The starting design was a 65-residue minibinder with one short strand and two helices, modelled against an ERCC4 domain-containing protein from Pelosinus propionicus.

Target sequence: MPKLTLKGVLRLEDYVIIIDTREKTTLMQEYCDTIGIPWKKKKLNYGDYGLECNGEIMKFTVEKKYGHDELATNFLPKNIERFKREFERSAGNMAVVTIGNREDIAGRNYSHGLAPKFYLAKLKQFEKSYGTEFYFVTEHTANFIVSLLFEGNKANQ

Starting design: MNFPYQKLGAKTDEEDRQLVRKIDNIALFFFLYHLFMTTKDSMSEEEAEALANAVIEAHRRAFFQ

Structure prediction before any mutation:
């Protein structure tokens, strides 16, 4: 395991967690208050959570989905072009974090009508087309998102 | 077994386990760094950083080796 350093994790006092103004939940604020990372609300061009360094919003962001049903809805014909435009704006600088289990896709442990094979194929297509990483999280979602934000923005220093 | 953090493209349980370990180490670093910066009046930023990393390395050796 590589040694974790501030140069590899970025200096905390220079950073603020950005929460998009449309995000209504307080879980991220509560987590940041608990661990002592500053946060503020700002409008993001893509994603729900971002990182600001010395007043400048960094390019890697995280999009949060509340479950497979919400994520799958974006692949319907009426929604997919709007969804693609978000990934195009991100230029490969956005990960998607979905609350749920990866195995729920194949097991059809979701209510949405999108068939498992088609849903999985769309996720893989977005991975390939946009370089997007899809994560599935069942615990400690805010912790996971904050960690991703720092990891994804390391390359932007 | 279902790990709490999973990546779509993971092909083995070890890939998921490594993701969990990575996230846990990052979270521990943030907690320790914040703790040291808020509870040690004379500790410099460099000292807090060094101490947090030393604790993380000791924890890694004890629990993830």
């Amino acid at each position: 395991m590589p040694k974790l350093t501030l140069k590899g994790v970025l200096r905390l006092e220079d950073y603020v967690i950005i929460i998009d103004t449309r995000e209504k939940t307080t879980l991220m604020q509560e987590y940041c208050d608990t661990i002592g990372i500053p946060w503020k609300k700002k409008k993001l061009n893509y994603g729900d959570y971002g990182l600001e360094c010395n007043g400048e919003i960094m390019k890697f962001t995280v999009e949060k989905k509340y479950g497979h049903d919400e994520l799958a809805t974006n692949f319907l014909p009426k929604n997919i072009e709007r969804f693609k435009r978000e990934f195009e704006r991100s230029a490969g600088n956005m990960a998607v974090v979905t609350i749920g289990n990866r195995e729920d896709i194949a097991g059809r442990n979701y209510s949405h009508g999108l068939a498992p094979k088609f849903y999985l194929a769309k996720l893989k297509q977005f991975e390939k087309s946009y370089g997007t990483e899809f994560y599935f999280v069942t615990e400690h979602t805010a912790n996971f998102i904050v960690s991703l934000l720092f990891e994804g923005n390391k390359a932007n220093q | 077994m279902n790990f709490p953090y999973q990546k779509l493209g993971a092909k083995t349980d070890e890939e998921d386990r490594q993701l969990v370990r990575k996230i846990d180490n990052i979270a521990l670093f943030f907690f320790l760094y914040h703790l040291f910066m808020t509870t040690k009046d004379s500790m410099s930023e460099e000292e807090a950083e060094a101490l947090a990393n030393a604790v993380i390395e000791a924890h890694r050796r004890a629990f993830f080796q």

The binder's strand and flanking loops hydrogen-bonded to the target's backbone at Phe134, Phe136 and Thr138. Its first helix lay along the target helix bearing Phe144, Ser147 and Phe150, and its second reached the target's N-terminal loop. All structures and binding effects here came from computation, with no measurement behind them.

The first variant combined K7P and F30L. Binder Lys7 had formed a salt bridge with target Glu133, while binder Phe30 rested against target Leu12, Ile37, Val146 and Phe150. Predicted affinity was lower, and no reliable pose emerged. Proline may have disrupted the strand, though neither mutation was tested alone.

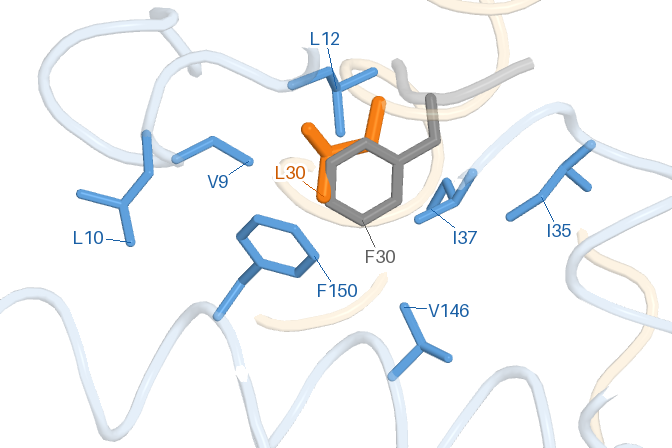
F30L overlaid on the earlier pose near target Leu12, Ile37 and Phe150, with the old side chain gray, the new one orange and target residues blue. Dashes in these pictures mark polar contacts in a single prediction; the discussion ignores those that don't recur across predictions.

Q6A came with E45H. Binder Gln6 had hydrogen-bonded to target Arg102, Glu103 and Phe136, and binder Glu45 had paired with target Arg11. The variant underperformed badly in silico and could not be placed with confidence. Losing polar side-chain contacts at either site could explain it.

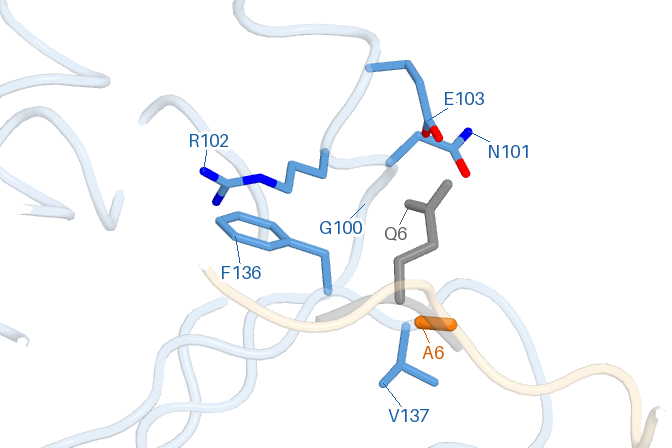
Q6A beside target Arg102, Glu103 and Phe136.

F30M changed only the binder ring in the hydrophobic patch around target Leu12. It was computed to be favorable and became the running best. Methionine kept target Leu12, Val146 and Phe150 but lost Ile37. A flexible chain may have fitted more easily, although the contacts did not explain the gain.

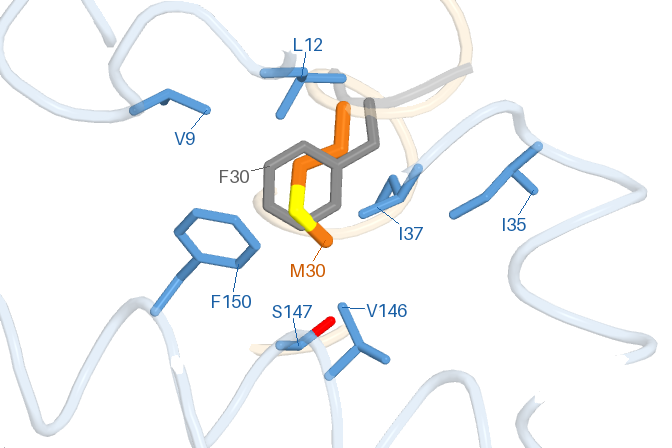
F30M among target Leu12, Ile37, Val146 and Phe150.

P4T replaced a binder proline that touched target Glu139 and made a backbone hydrogen bond to target Thr138. Predicted affinity was essentially unchanged, so proline stayed. Threonine kept both contacts, suggesting that the backbone mattered most here.

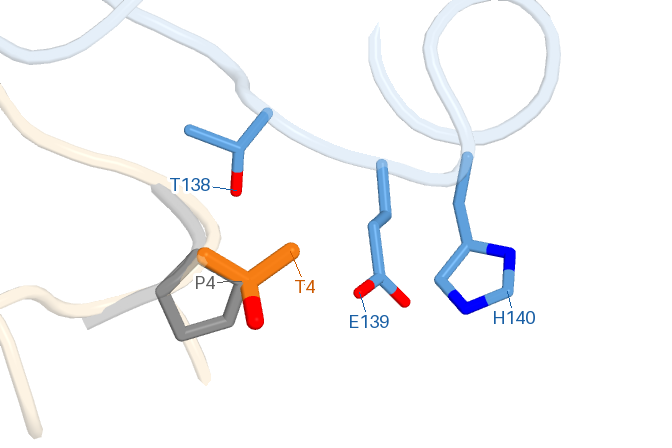
P4T next to target Thr138 and Glu139.

K7R and A27S were introduced together. Binder Lys7 had contacted target Arg102, Glu133 and Tyr135, whereas binder Ala27 only grazed target Asn143 and Ser147. The pair outperformed the running best in silico, and both were carried forward. Arginine preserved the salt bridge, and serine's hydroxyl hydrogen-bonded to Asn143 and Ser147. Those bonds plausibly helped, but the credit could not be divided.

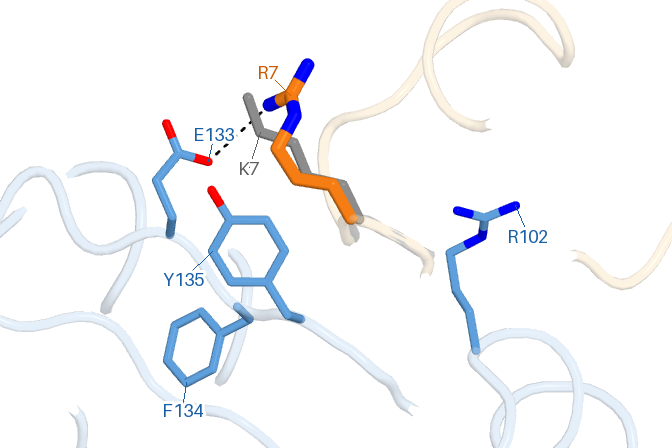
K7R with target Arg102, Glu133 and Tyr135.

K22P altered a lysine in the binder's first helix that leaned on target Glu151. Predicted affinity was much lower, with no dependable pose. Proline lacks the amide hydrogen a helix needs and probably distorted this one.

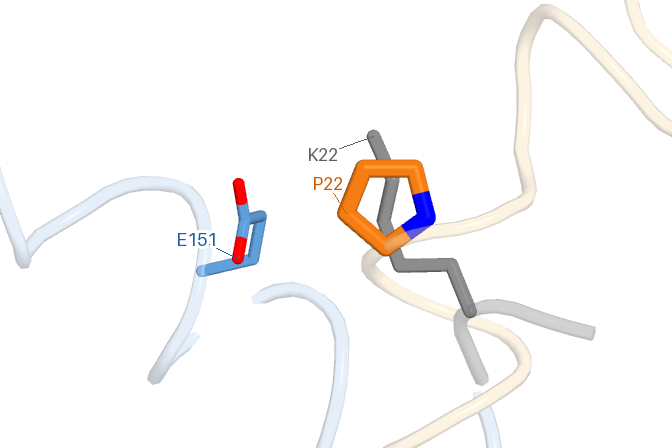
K22P opposite target Glu151.

N2R lengthened a binder loop residue that had only brushed target Asn101 and Glu103. It was computed to be neutral and was not kept. Arginine settled against Asn101 without pairing with Glu103, apparently adding little at this edge.

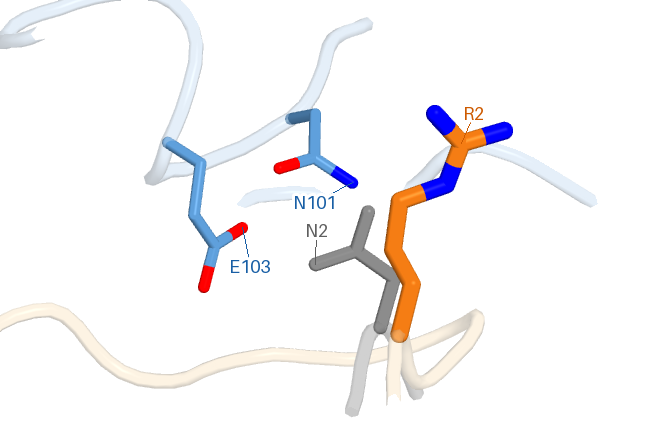
N2R near target Asn101 and Glu103.

M30Y put a ring where the binder's methionine met target Leu12, Val146 and Phe150. The variant matched the running best in silico, and methionine remained. Tyrosine held Leu12 and Phe150, while nearby binder His34 traded its hydrogen bond to target Ile35 for contact with Leu12. The patch evidently could accommodate a ring.

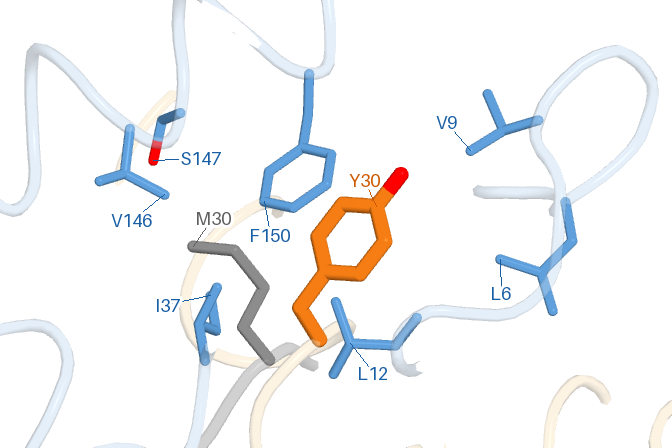
M30Y among target Leu12, Val146 and Phe150.

I23E placed an acid where the binder's isoleucine lay against target Phe144 and Ser147. This was computed to be highly unfavorable, and the pose became uncertain. Burying a charge against a phenyl ring was the likely cost.

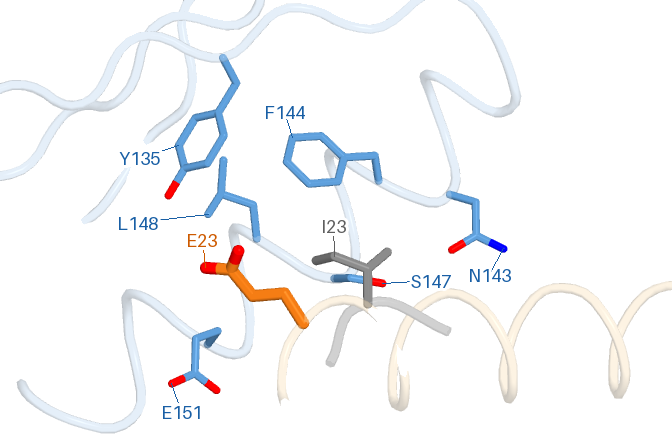
I23E facing target Phe144 and Ser147.

L8N changed the binder leucine nestled among target Leu123, Phe134 and Phe136. Predicted affinity was lower. Asparagine kept those neighbors and the backbone bond to Phe134, and even hydrogen-bonded to target Glu127. That bond probably could not repay the cost of putting a polar amide in an oily pocket.

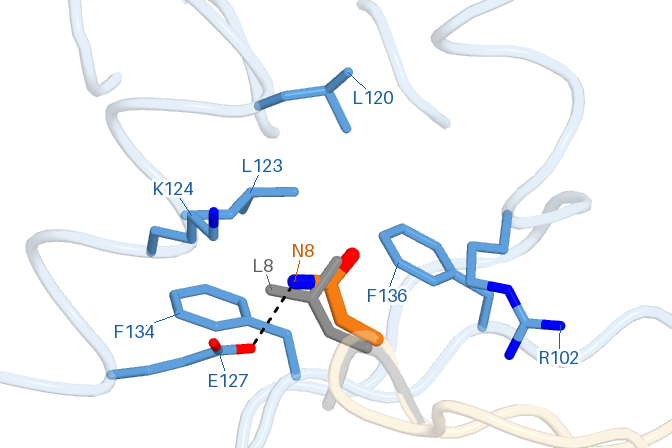
L8N with target Leu123, Glu127, Phe134 and Phe136.

M30H again replaced the binder methionine touching target Leu12, Val146 and Phe150. Predicted affinity held about level, and the running best stood. Histidine gave up Val146 but reached target Val9 and hydrogen-bonded to the backbone of target Leu10, perhaps an even exchange.

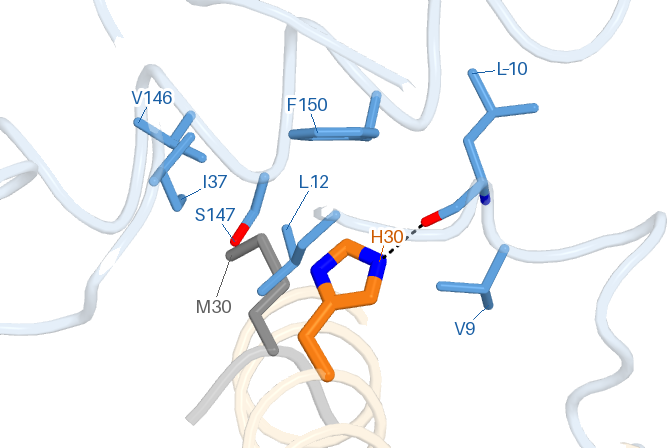
M30H beside target Val9, Leu10, Leu12 and Phe150.

L8K was paired with A54Y. Binder Leu8 had filled the pocket at target Leu123, Phe134 and Phe136, while binder Ala54 had no consistent target contact. The variant underperformed severely in silico and gave no trustworthy pose. A charge in the pocket was a likely cause, though the bulky tyrosine might also have disturbed the binder's helices.

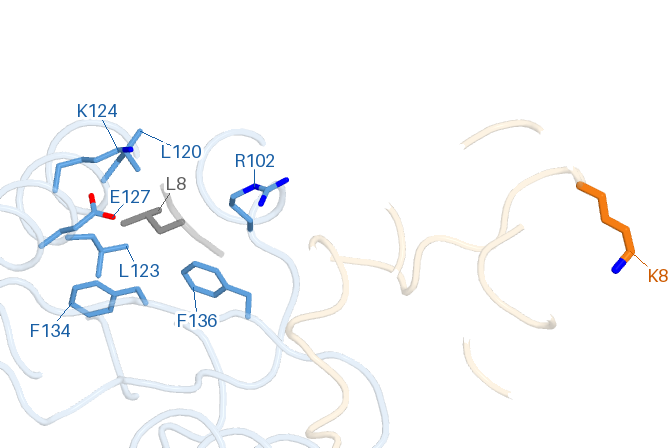
L8K overlaid on the earlier pose near target Leu123, Phe134 and Phe136.

R7F swapped out the binder arginine that paired with target Glu133, lay against target Tyr135 and bonded through its backbone to target Arg102. Predicted affinity was far lower, and the binding mode was unresolved. Phenylalanine could not form the salt bridge, which suggested that the positive charge mattered.

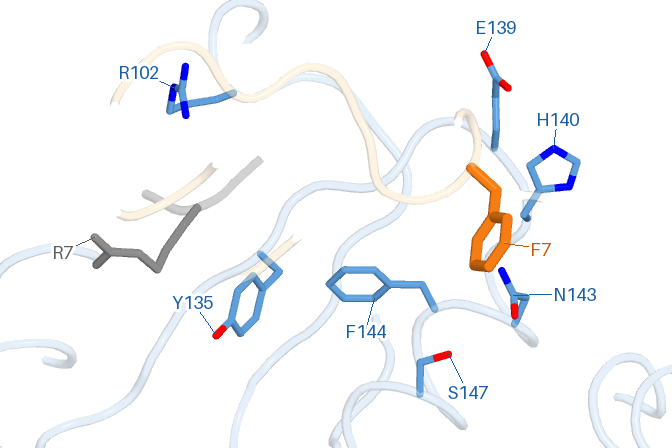
R7F overlaid on the earlier pose near target Arg102 and Tyr135.

R7F was then combined with D16Q, changing both the binder arginine paired with target Glu133 and the binder aspartate paired with target Arg102. The combination was computed to be strongly unfavorable, again without a reliable pose. Since R7F alone had done likewise, the effect of D16Q remained unknown.

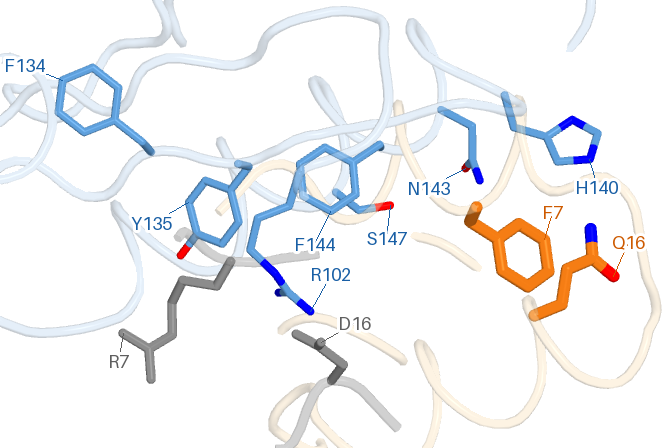
R7F and D16Q overlaid on the earlier pose near target Arg102, Tyr135 and Phe144.

Y5M replaced the binder strand's tyrosine, which covered target Val137 and Phe144. It underperformed in silico. Methionine retained Phe144 but exchanged Val137 for target His140, and two contacts from the binder's first helix to target Leu12 and Glu13 disappeared. The broad ring probably seated the strand better.

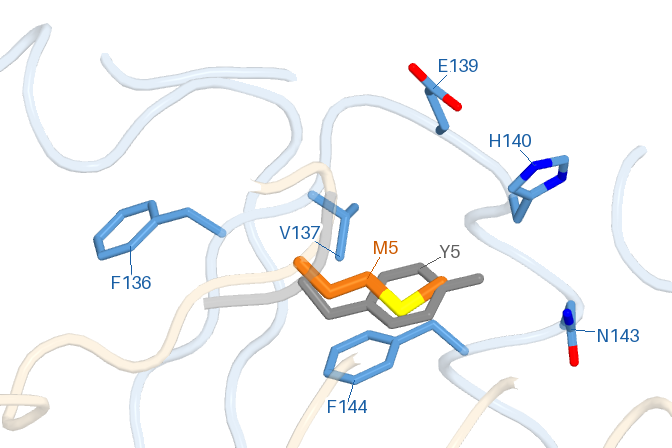
Y5M among target Val137, His140 and Phe144.

L8E brought an acid to the binder position enclosed by target Leu123, Phe134 and Phe136. Predicted affinity was much lower, and no convincing pose was found. As with asparagine and lysine, polarity seemed ill suited to this pocket, and nearby target Glu127 may have added repulsion.

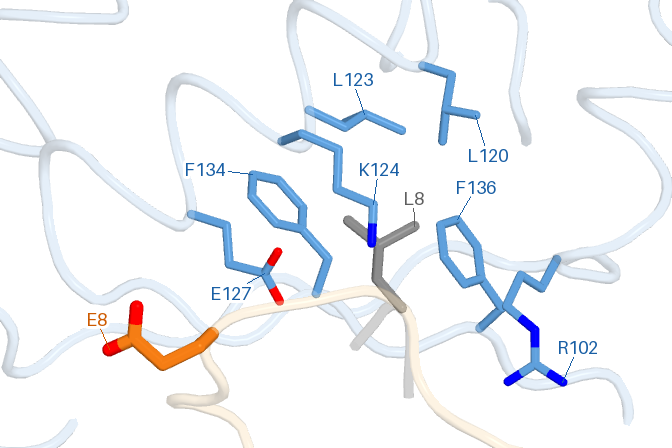
L8E overlaid on the earlier pose near target Leu123, Glu127, Phe134 and Phe136.

E45Y changed a binder glutamate that, in the running best, no longer contacted the target consistently. The mutation was computed to make little difference and was dropped. Tyrosine merely skimmed target Leu6 and Arg11, as might be expected of a peripheral position.

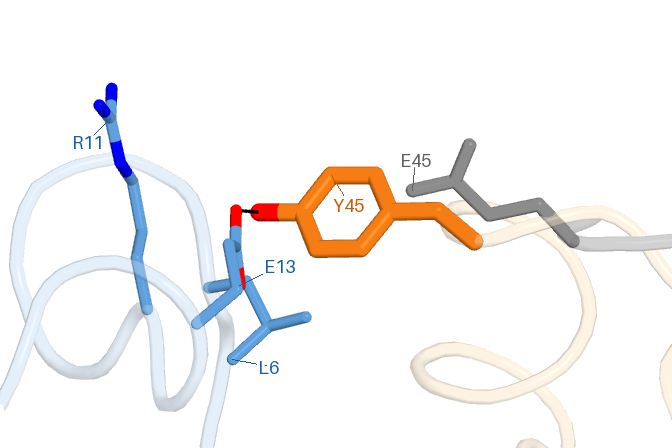
E45Y near target Leu6, Arg11 and Glu13.

I56K replaced an isoleucine in the binder's second helix that had no stable target contact. The variant outperformed the running best by a wide margin in silico and was kept. Lysine lay against target Leu6 and Val9, presumably using its long hydrocarbon stem. Binder Val55 also gained Leu6, and binder His59 reached Val9 and the backbone of target Leu10, while binder Glu49 lost its hold on target Thr5 and Leu6. The benefit probably came from this wider rearrangement against the target's N-terminal loop.

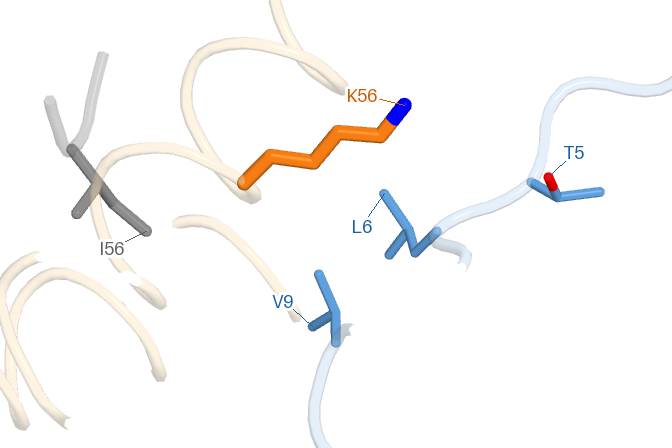
I56K with the old binder overlaid on the new pose, beside target Thr5, Leu6 and Val9.

That variant was the best overall, carrying K7R, A27S, F30M and I56K. Its interface was modelled with confidence, and its predicted affinity was far higher than the starting design's.

Final design: MNFPYQRLGAKTDEEDRQLVRKIDNISLFMFLYHLFMTTKDSMSEEEAEALANAVKEAHRRAFFQ

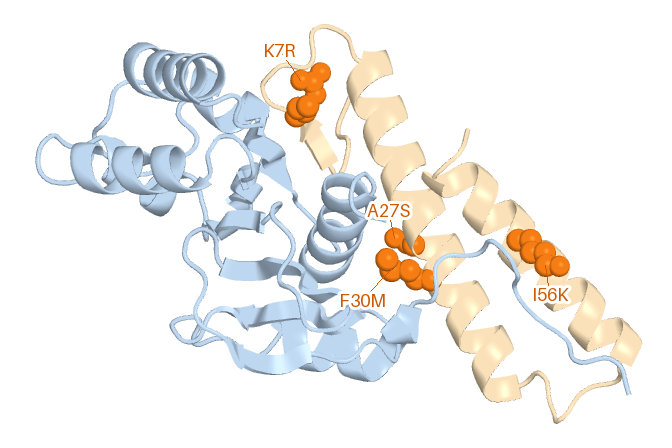
The whole final complex, with the target pale blue, the binder pale orange and side chains that differ from the start as orange spheres.

For this target, the predictions favored a binder strand paired with the target's backbone, carrying an aromatic ring at position 5 over target Val137 and Phe144, a positive residue at 7 for target Glu133, and leucine at 8 in the pocket by target Phe134 and Phe136. In the binder's first helix, they favored a hydrophobic residue at 23 against target Phe144 and methionine at 30, where tyrosine and histidine did about as well. Serine at binder position 27 suited target Asn143 and Ser147, though it was tested only alongside K7R. In the second helix, lysine at 56 was favored, accompanied by broader contact with target Leu6, Val9 and Leu10. Substitutions at binder positions 2, 4 and 45 were neutral when tried alone. The predictions argued against polar or charged side chains at binder position 8, an acid at 23, losing the charge at 7, and proline within the first helix.